User: The target is a CBS domain-containing protein from Dactylosporangium.

Target sequence: MSDLFVRDVMTAAVLVATPECRYQQIVDVLTGYDVSGLPVVDDNDHVIGMVSEADVLRPNGHDTARELMTSPAVTVDAAAPVGGAVDLMERHHLKRLAVTDGPDGRLVGIVTRRDILRHAVRGDETSRRDRPDDVLVQHYVAGAGSR

Starting binder: MNRTVRAEGFEIRVRADEYRPGTIWFTVYVGFDADPEEMFREIERLKEEVRRELNPEPINTIIRPAR

In silico complex, binder last:
Amino acid sequence: MSDLFVRDVMTAAVLVATPECRYQQIVDVLTGYDVSGLPVVDDNDHVIGMVSEADVLRPNGHDTARELMTSPAVTVDAAAPVGGAVDLMERHHLKRLAVTDGPDGRLVGIVTRRDILRHAVRGDETSRRDRPDDVLVQHYVAGAGSR
Amino acid sequence: MNRTVRAEGFEIRVRADEYRPGTIWFTVYVGFDADPEEMFREIERLKEEVRRELNPEPINTIIRPAR
């Protein structure tokens, strides 16, 4: 575990929301099978928040990702050891983190407890995924069309 | 590298990372008319082309709503 970095276990293809994304779009994405949190990004793909299932379940009348999101997002550097991500998740009571890299802190991935556990079960073998599940993509597109 | 592929309902922008040699960014803008199977197929086709041409480390992909 200490031999791997976050970038070695993260999901490197990230479904994101913009601040203007509507509640129903967000719910449609989050109700797919392998639901992760949905990072909220600005026009330059910098992460400004995260929307989780807990965020959408709170009864507060919010209609957009900007209103719903937890901000700022808790992030971890792609070059950080996996143990650092575990520590952040434990400290903040989070199941997932946005992964950032570079001087501007660009979003490069998402890492979950499941990603890390998958690595622990397999030893040193990496579990990096280069694309989201097809189910999540189908839900994302359907939500954009208000279906 | 600076490549843009436009299709009905989506656009894929391919750019080299400014700071990390060998890293390539795919930014996919998804409209409400996008066909998910076509979009995914095109993303994978372009990733295979980029891997053959540049052998990048890695390809980072962001899939976001179009404006």
């Amino acid at each position: 575990m200490s031999d791997l970095f976050v970038r070695d276990v993260m999901t490197a293809a990230v479904l994101v929301a913009t601040p203007e994304c509507r509640y129903q779009q967000i719910v449609d994405v989050l109700t797919g099978y392998d639901v992760s949190g949905l990072p909220v990004v600005d026009d330059n793909d910098h992460v400004i928040g995260m929307v989780s299932e807990a965020d959408v379940l709170r009864p507060n009348g919010h209609d957009t990702a900007r209103e719903l999101m937890t901000s700022p997002a808790v992030t971890v550097d792609a070059a950080a050891p996996v143990g650092g991500a575990v520590d952040l998740m434990e400290r903040h009571h989070l199941k997932r983190l946005a992964v950032t890299d570079g001087p501007d802190g660009r979003l490069v991935g998402i890492v979950t407890r499941r990603d890390i556990l998958r690595h622990a079960v397999r030893g040193d073998e990496t579990s990096r995924r280069d694309r989201p599940d097809d189910v999540l993509v189908q839900h994302y597109v359907a939500g954009a069309g208000s279906r | 590298m600076n490549r843009t592929v436009r299709a009905e309902g989506f656009e894929i922008r391919v750019r080299a990372d400014e700071y990390r040699p060998g890293t390539i960014w795919f930014t996919v803008y998804v409209g409400f008319d996008a066909d998910p199977e076509e979009m995914f197929r095109e993303i994978e086709r372009l990733k295979e082309e980029v891997r053959r041409e540049l052998n990048p480390e890695p390809i980072n992909t962001i899939i976001r709503p179009a404006r």

Reply: All structures and binding outcomes here are computational estimates, and none has been measured.

User: The first trial changes the binder's Glu44 to Trp, Asn60 to Leu and Pro65 to Ala. What happens?

Reply: Predicted affinity is far lower, and the variant has no reliable pose. In the starting design, Pro65 rests on the target's Thr18 and Tyr140, Asn60 lies against its Val108, and helical Glu44 makes no steady contact. Alanine may give up proline's packing and rigidity, but the effects cannot be separated. The starting design remains the template, the running best that each trial modifies.

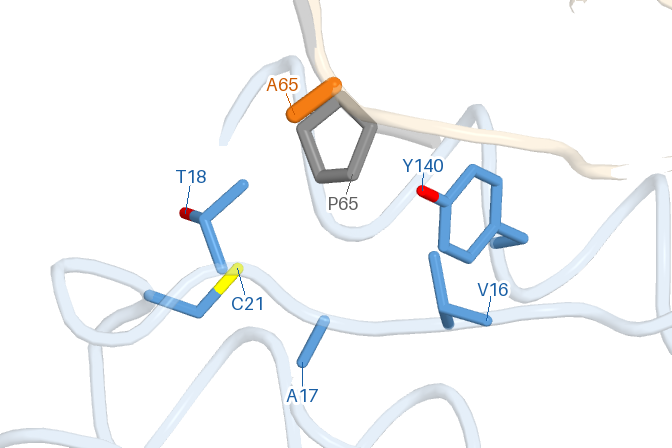
Pro65 to Ala, overlaid on the template's pose near Thr18 and Tyr140, with the old side chain gray, the new one orange and target residues blue. These views use one predicted model apiece and draw its polar contacts as dashes; some don't hold up in repeat predictions, and the text doesn't count them.

User: What about Tyr19 to Phe, Phe40 to Arg and Arg64 to Lys?

Reply: This is a much poorer predicted binder, with no dependable placement. Tyr19 has no steady contact, but Phe40 packs against the target's Arg131, where another arginine could be repelled. The binder's Arg64 forms a salt bridge with the target's Asp45 and hydrogen-bonds to its Asp42 backbone. Lysine keeps the charge but may not manage both jobs.

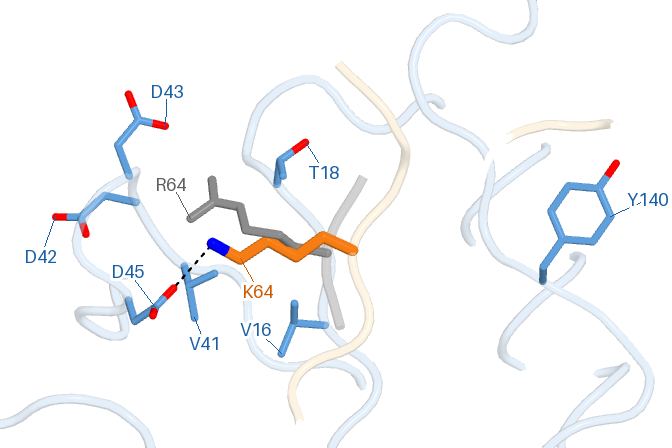
Arg64 to Lys, near the target's Asp42, Asp43 and Asp45.

User: And Asn60 to Trp with Ile63 to Met, both on the binder's fourth strand?

Reply: The pair underperforms in silico. Trp60 extends beyond the target's Val108 to Arg7, Met10, Ala78 and Asp101. Met63 keeps the backbone hydrogen bonds to the target's Val14 and Val16 but trades Pro132 for Val137. The pose shifts, however, and the binder's Val30, Phe32 and Phe40 lose their hold on the target's Tyr140, Gly145 and Arg131. Those losses seem to outweigh the gains, and the template stays.

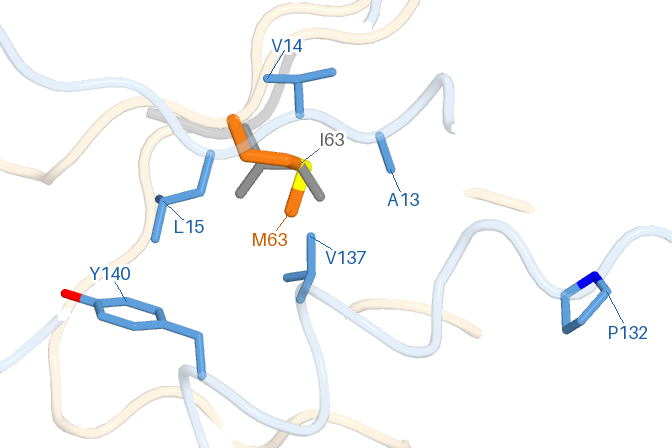
Ile63 to Met, among the target's Leu15, Pro132 and Val137.

User: How do Ala34 to Leu and Ile63 to Leu fare?

Reply: Predicted affinity is higher, and this becomes the template. Ala34, in a loop, only grazes the target's Val141, whereas leucine's longer nonpolar side chain packs against it. Leu63 preserves the strand pairing, lies on the target's Ala13 and Leu15, and adds a backbone hydrogen bond to its Tyr140. The binder's Glu37 gains a salt bridge to the target's Arg131, while its Pro36 and Pro65 lose touch with Gln138 and Tyr140, respectively. Either substitution could be responsible for the gain.

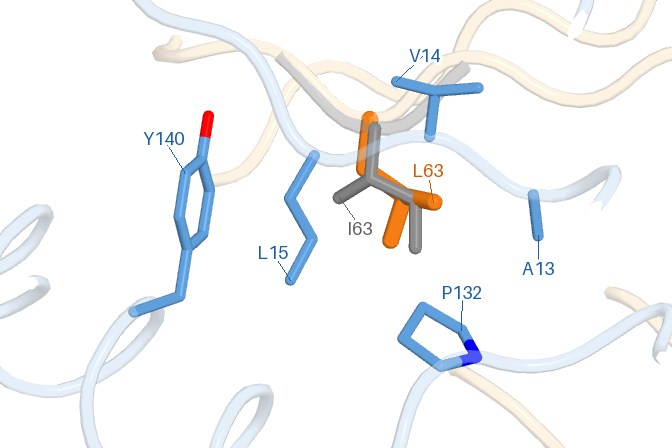
Ile63 to Leu, beside the target's Ala13, Leu15 and Tyr140.

User: Next are Asp17 to Leu and Leu63 to Phe.

Reply: Together they are computed to be strongly unfavorable, and no clear pose emerges. Leucine cannot replace the salt bridge from the binder's Asp17 to the target's Arg106. A rigid ring at position 63 might also crowd the target's Ala13 and Leu15, straining the paired strands.

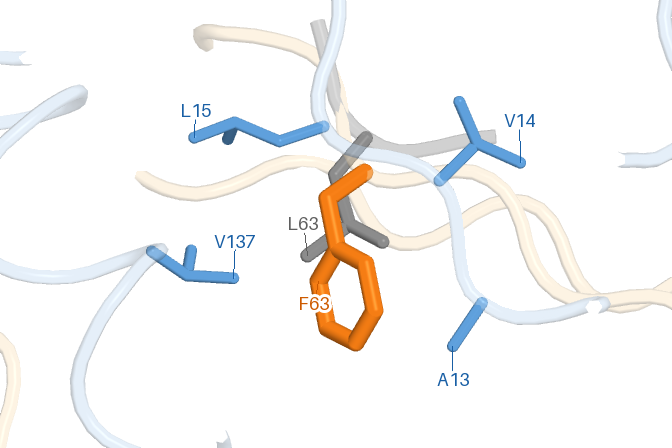
Leu63 to Phe, near the target's Ala13, Leu15 and Val137.

User: What comes of Gly31 to Asp, Leu54 to Tyr and Leu63 to Ile?

Reply: Predicted affinity is essentially unchanged, so the template stays. Gly31 brushes the target's Val141 and Ala144, but neither Asp31 nor Tyr54 finds a steady partner. Ile63 retains the strand pairing and the target's Leu15. As the pose shifts, the binder leaves the target's Tyr140, Val141 and Gly145, and its Phe32 and Pro36 settle on the target's Gln25, Val29 and Tyr33. One nonpolar patch appears to compensate for another.

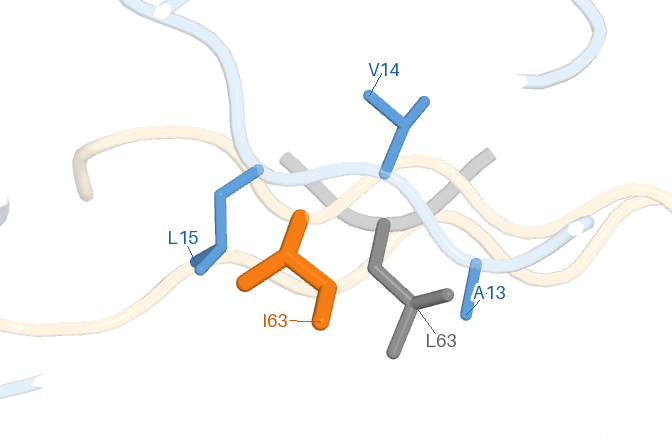
Leu63 to Ile, alongside the target's Ala13, Val14 and Leu15.

User: And Leu34 to Tyr, Glu37 to Asn and Ile59 to Val?

Reply: The variant underperforms badly in silico and cannot be placed with confidence. Tyrosine may be too bulky where Leu34 meets the target's Val141. Neutral Asn37 cannot keep the salt bridge to the target's Arg131, though it removes a like charge near its Asp134. Ile59 only skims the target's Arg128, making it a less obvious cause.

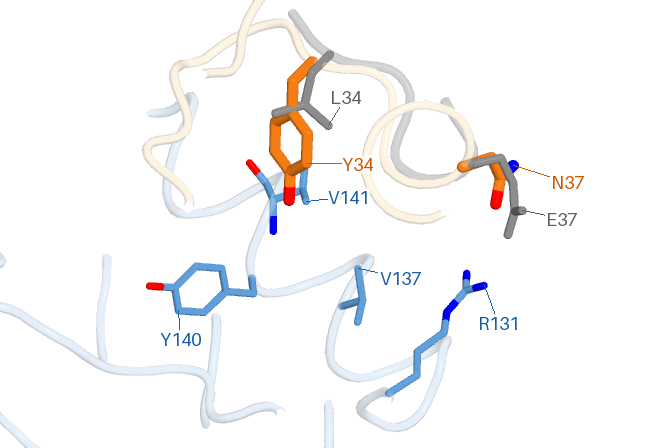
Leu34 to Tyr and Glu37 to Asn, overlaid on the template's pose near the target's Arg131 and Val141.

User: What happens with Trp25 to Arg, Gly31 to Asp and Thr61 to Ile?

Reply: Predicted affinity drops sharply, with no trustworthy pose. Trp25, on the third strand, covers the target's Arg106 and Val108, so arginine would put like charges together. Thr61 pairs through its backbone with the target's Ala12 and Val14 and packs on its Ala13. Asp31 appeared earlier without a net penalty, which points toward the other substitutions.

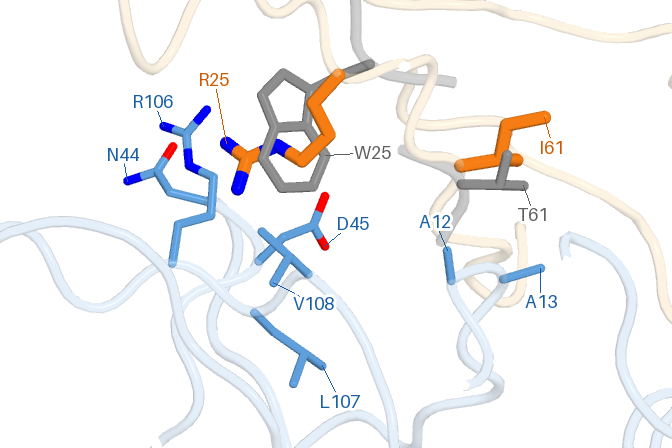
Trp25 to Arg and Thr61 to Ile, overlaid on the template's pose near the target's Ala13, Arg106 and Val108.

User: How about Phe40 to Glu, Pro58 to Arg and Arg64 to His?

Reply: The result is a far poorer predicted binder whose position is unresolved. Phe40 sits against the target's Arg131, Pro132 and Val137, a partly nonpolar site that may not suit a charge. Pro58 barely reaches the target's Arg128. Histidine, shorter and mostly neutral, is unlikely to sustain Arg64's salt bridges to the target's Asp43 and Asp45.

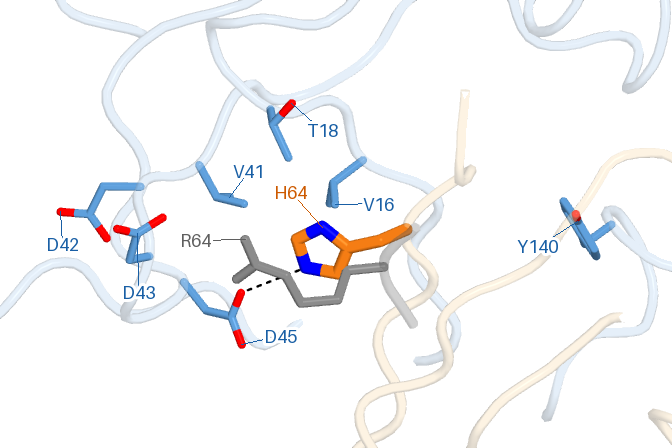
Arg64 to His, near the target's Asp42, Asp43 and Asp45.

User: Now Tyr19 to Ala, Pro36 to Phe and Ile62 to Tyr?

Reply: This set is computed to be highly unfavorable and yields no reliable complex. Ile62 nestles among the target's Val14, Val16, Asp45 and Leu107, where tyrosine may not fit. Replacing Pro36 could disturb both the binder's helix and its contact with the target's Val141. Tyr19 has little to lose, only a glancing contact with the target's Asp104.

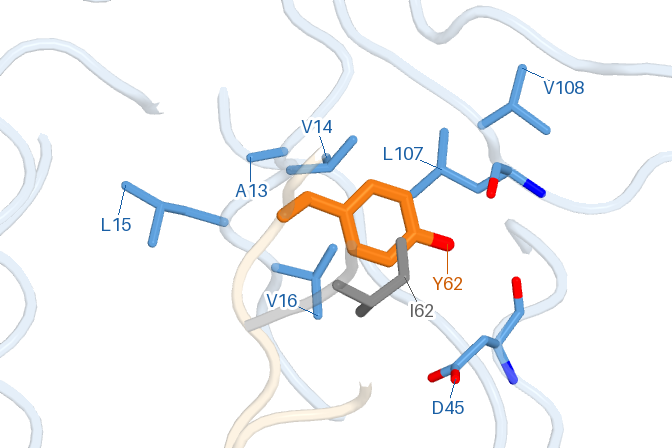
Ile62 to Tyr, overlaid on the template's pose near the target's Val14, Val16 and Leu107.

User: What about Leu34 to Tyr with Ile62 to Val?

Reply: Again predicted affinity is much lower, and the pose is uncertain. Valine is a carbon shorter and might underfill the site at the target's Val14, Val16 and Leu107. But Tyr34, replacing the leucine on the target's Val141, also featured in an earlier large drop, so valine's own effect is unknown.

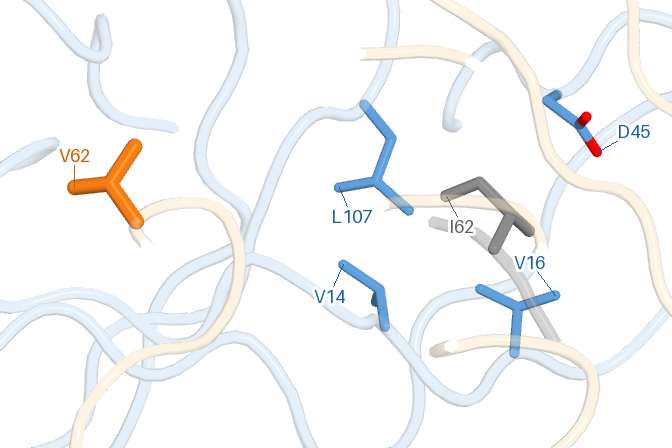
Ile62 to Val, overlaid on the template's pose near the target's Val14, Val16 and Leu107.

User: And Asp17 to Ala with Ile62 to Lys?

Reply: They underperform heavily in silico, leaving no convincing pose. Alanine forfeits the salt bridge to the target's Arg106. Lys62 might be drawn to the target's Asp45, but it would bring a charge among the nonpolar Val14, Val16 and Leu107 that isoleucine covers.

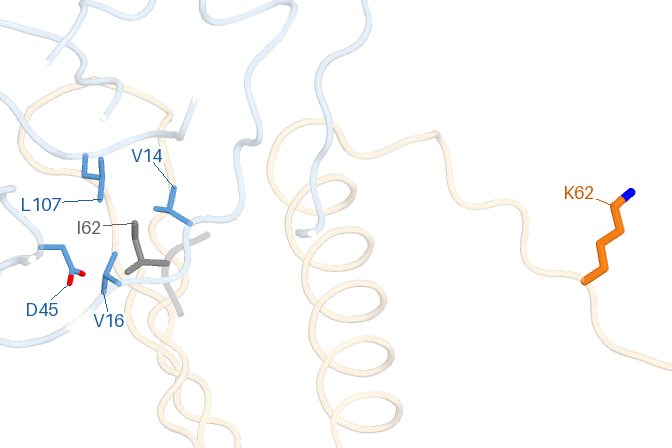
Ile62 to Lys, overlaid on the template's pose near the target's Val14, Asp45 and Leu107.

User: What do Asn60 to Phe, Leu63 to Thr and Arg64 to Val do?

Reply: They make a much poorer predicted binder, without a settled position. Phe60 adds bulk where asparagine meets the target's Val108, Thr63 offers less nonpolar surface to its Leu15, and Val64 cannot form salt bridges with its Asp43 and Asp45. Any of these could weaken the strand's modelled grip.

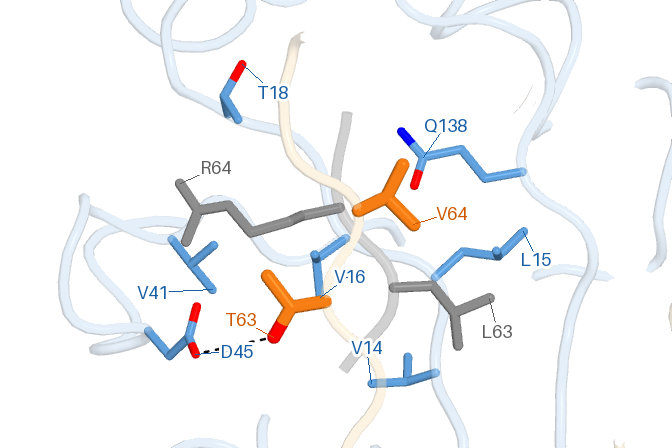
Leu63 to Thr and Arg64 to Val, near the target's Leu15, Val16 and Asp45.

User: Next, Arg20 to Tyr and Phe40 to Gly?

Reply: The computed effect is very unfavorable, and no pose is dependable. Tyrosine removes the loop's salt bridge to the target's Asp101. Glycine strips away the side chain lying on the target's Arg131, Pro132 and Val137, and may also loosen the binder's helix.

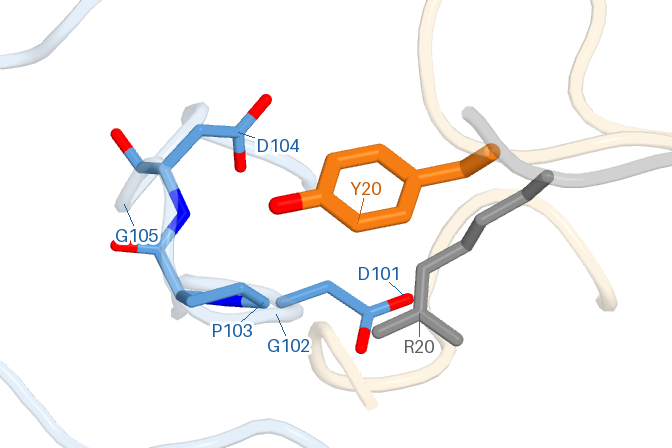
Arg20 to Tyr, overlaid on the template's pose near the target's Asp101 and Asp104.

User: How do Phe40 to Leu, Asn60 to Leu and Leu63 to Ile fare?

Reply: This variant outperforms the template in silico and replaces it. Leu40 keeps the target's Val137 and exchanges Arg131 and Pro132 for Asp134. Leu60 gives the target's Val108 a nonpolar partner, while Ile63 maintains the strand pairing and packs on its Leu15, Pro132 and Tyr140. The binder's Lys47 gains a hydrogen bond to the target's Asp130 backbone, though Glu37 loses its salt bridge and Arg51 nears a like charge, the target's Arg128. Better nonpolar fit is a plausible reason, but no substitution earns sole credit: Leu60 and Ile63 each appeared before without a gain.

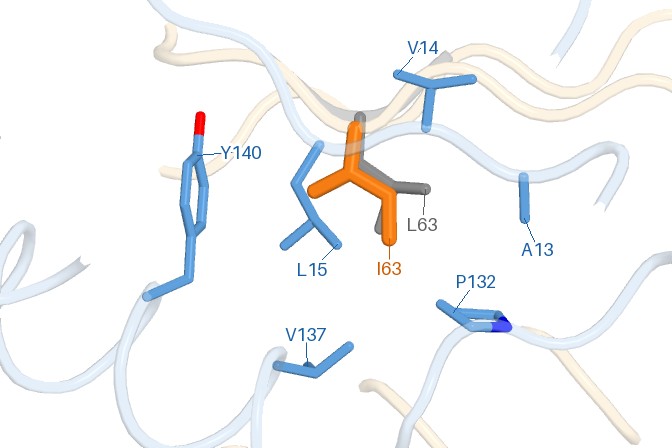
Leu63 to Ile, among the target's Leu15, Pro132 and Tyr140.

User: And Trp25 to Arg with Thr61 to Ile?

Reply: Predicted affinity is far lower. Arg25 forms a salt bridge with the target's Asp45, but gives up tryptophan's packing on Arg106 and Val108 and sits close to Arg106's positive charge. Ile61 keeps its backbone bonds and adds the target's Pro132, and the binder's Glu18 and Tyr19 now reach the target's Arg106. Losing tryptophan is the likelier cause, although these substitutions never appear apart.

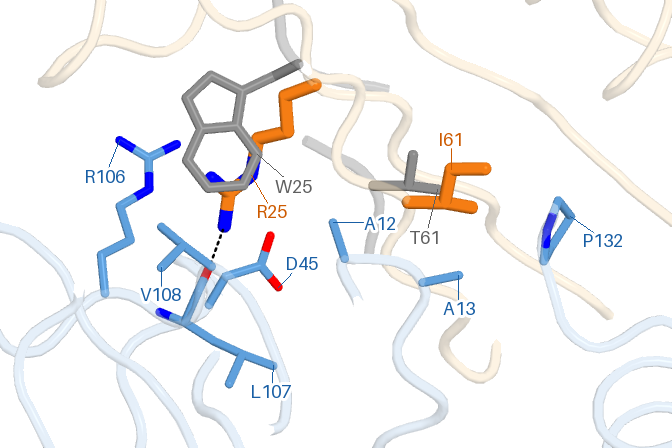
Trp25 to Arg and Thr61 to Ile, near the target's Ala13, Asp45, Arg106 and Pro132.

User: Which design is best overall?

Reply: The current template is a far better predicted binder than the start, with a confidently modelled interface. It carries Ala34 to Leu, Phe40 to Leu and Asn60 to Leu, with position 63 back at isoleucine.

Final binder: MNRTVRAEGFEIRVRADEYRPGTIWFTVYVGFDLDPEEMLREIERLKEEVRRELNPEPILTIIRPAR

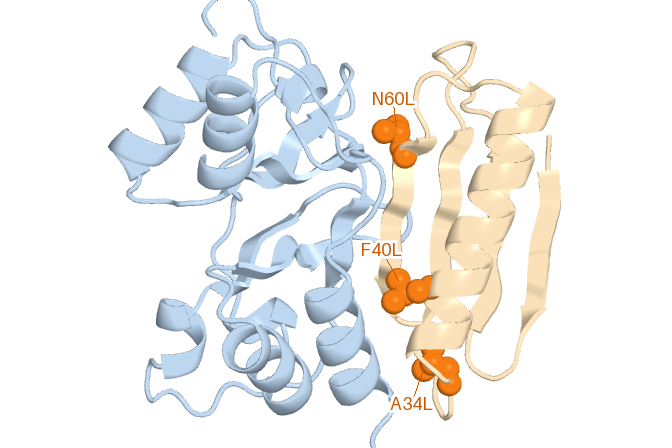
The whole final complex, with the target pale blue, the binder pale orange and side chains that differ from the start as orange spheres.

User: What does this target want from a binder?

Reply: The predictions favor a binder strand that pairs, through positions 61 and 63, with the target's Ala12, Val14 and Val16. Its nonpolar side chains are best kept medium-sized: Leu60 on the target's Val108, Ile62 on Val14 and Leu107, and isoleucine or leucine at 63 on Leu15. Leucines at 34 and 40 suit the target's helical Val141 and Val137, while Trp25 covers its Arg106 and Val108.

Around this core, they favor keeping the binder's Asp17, Arg20 and Arg64 opposite the target's Arg106, Asp101 and Asp45. They argue against removing those salt bridges, placing aromatic rings at 34, 60, 62 or 63, and putting charges at 25, 40 or 62. Because every trial combines substitutions, these preferences are inferences from groups of changes.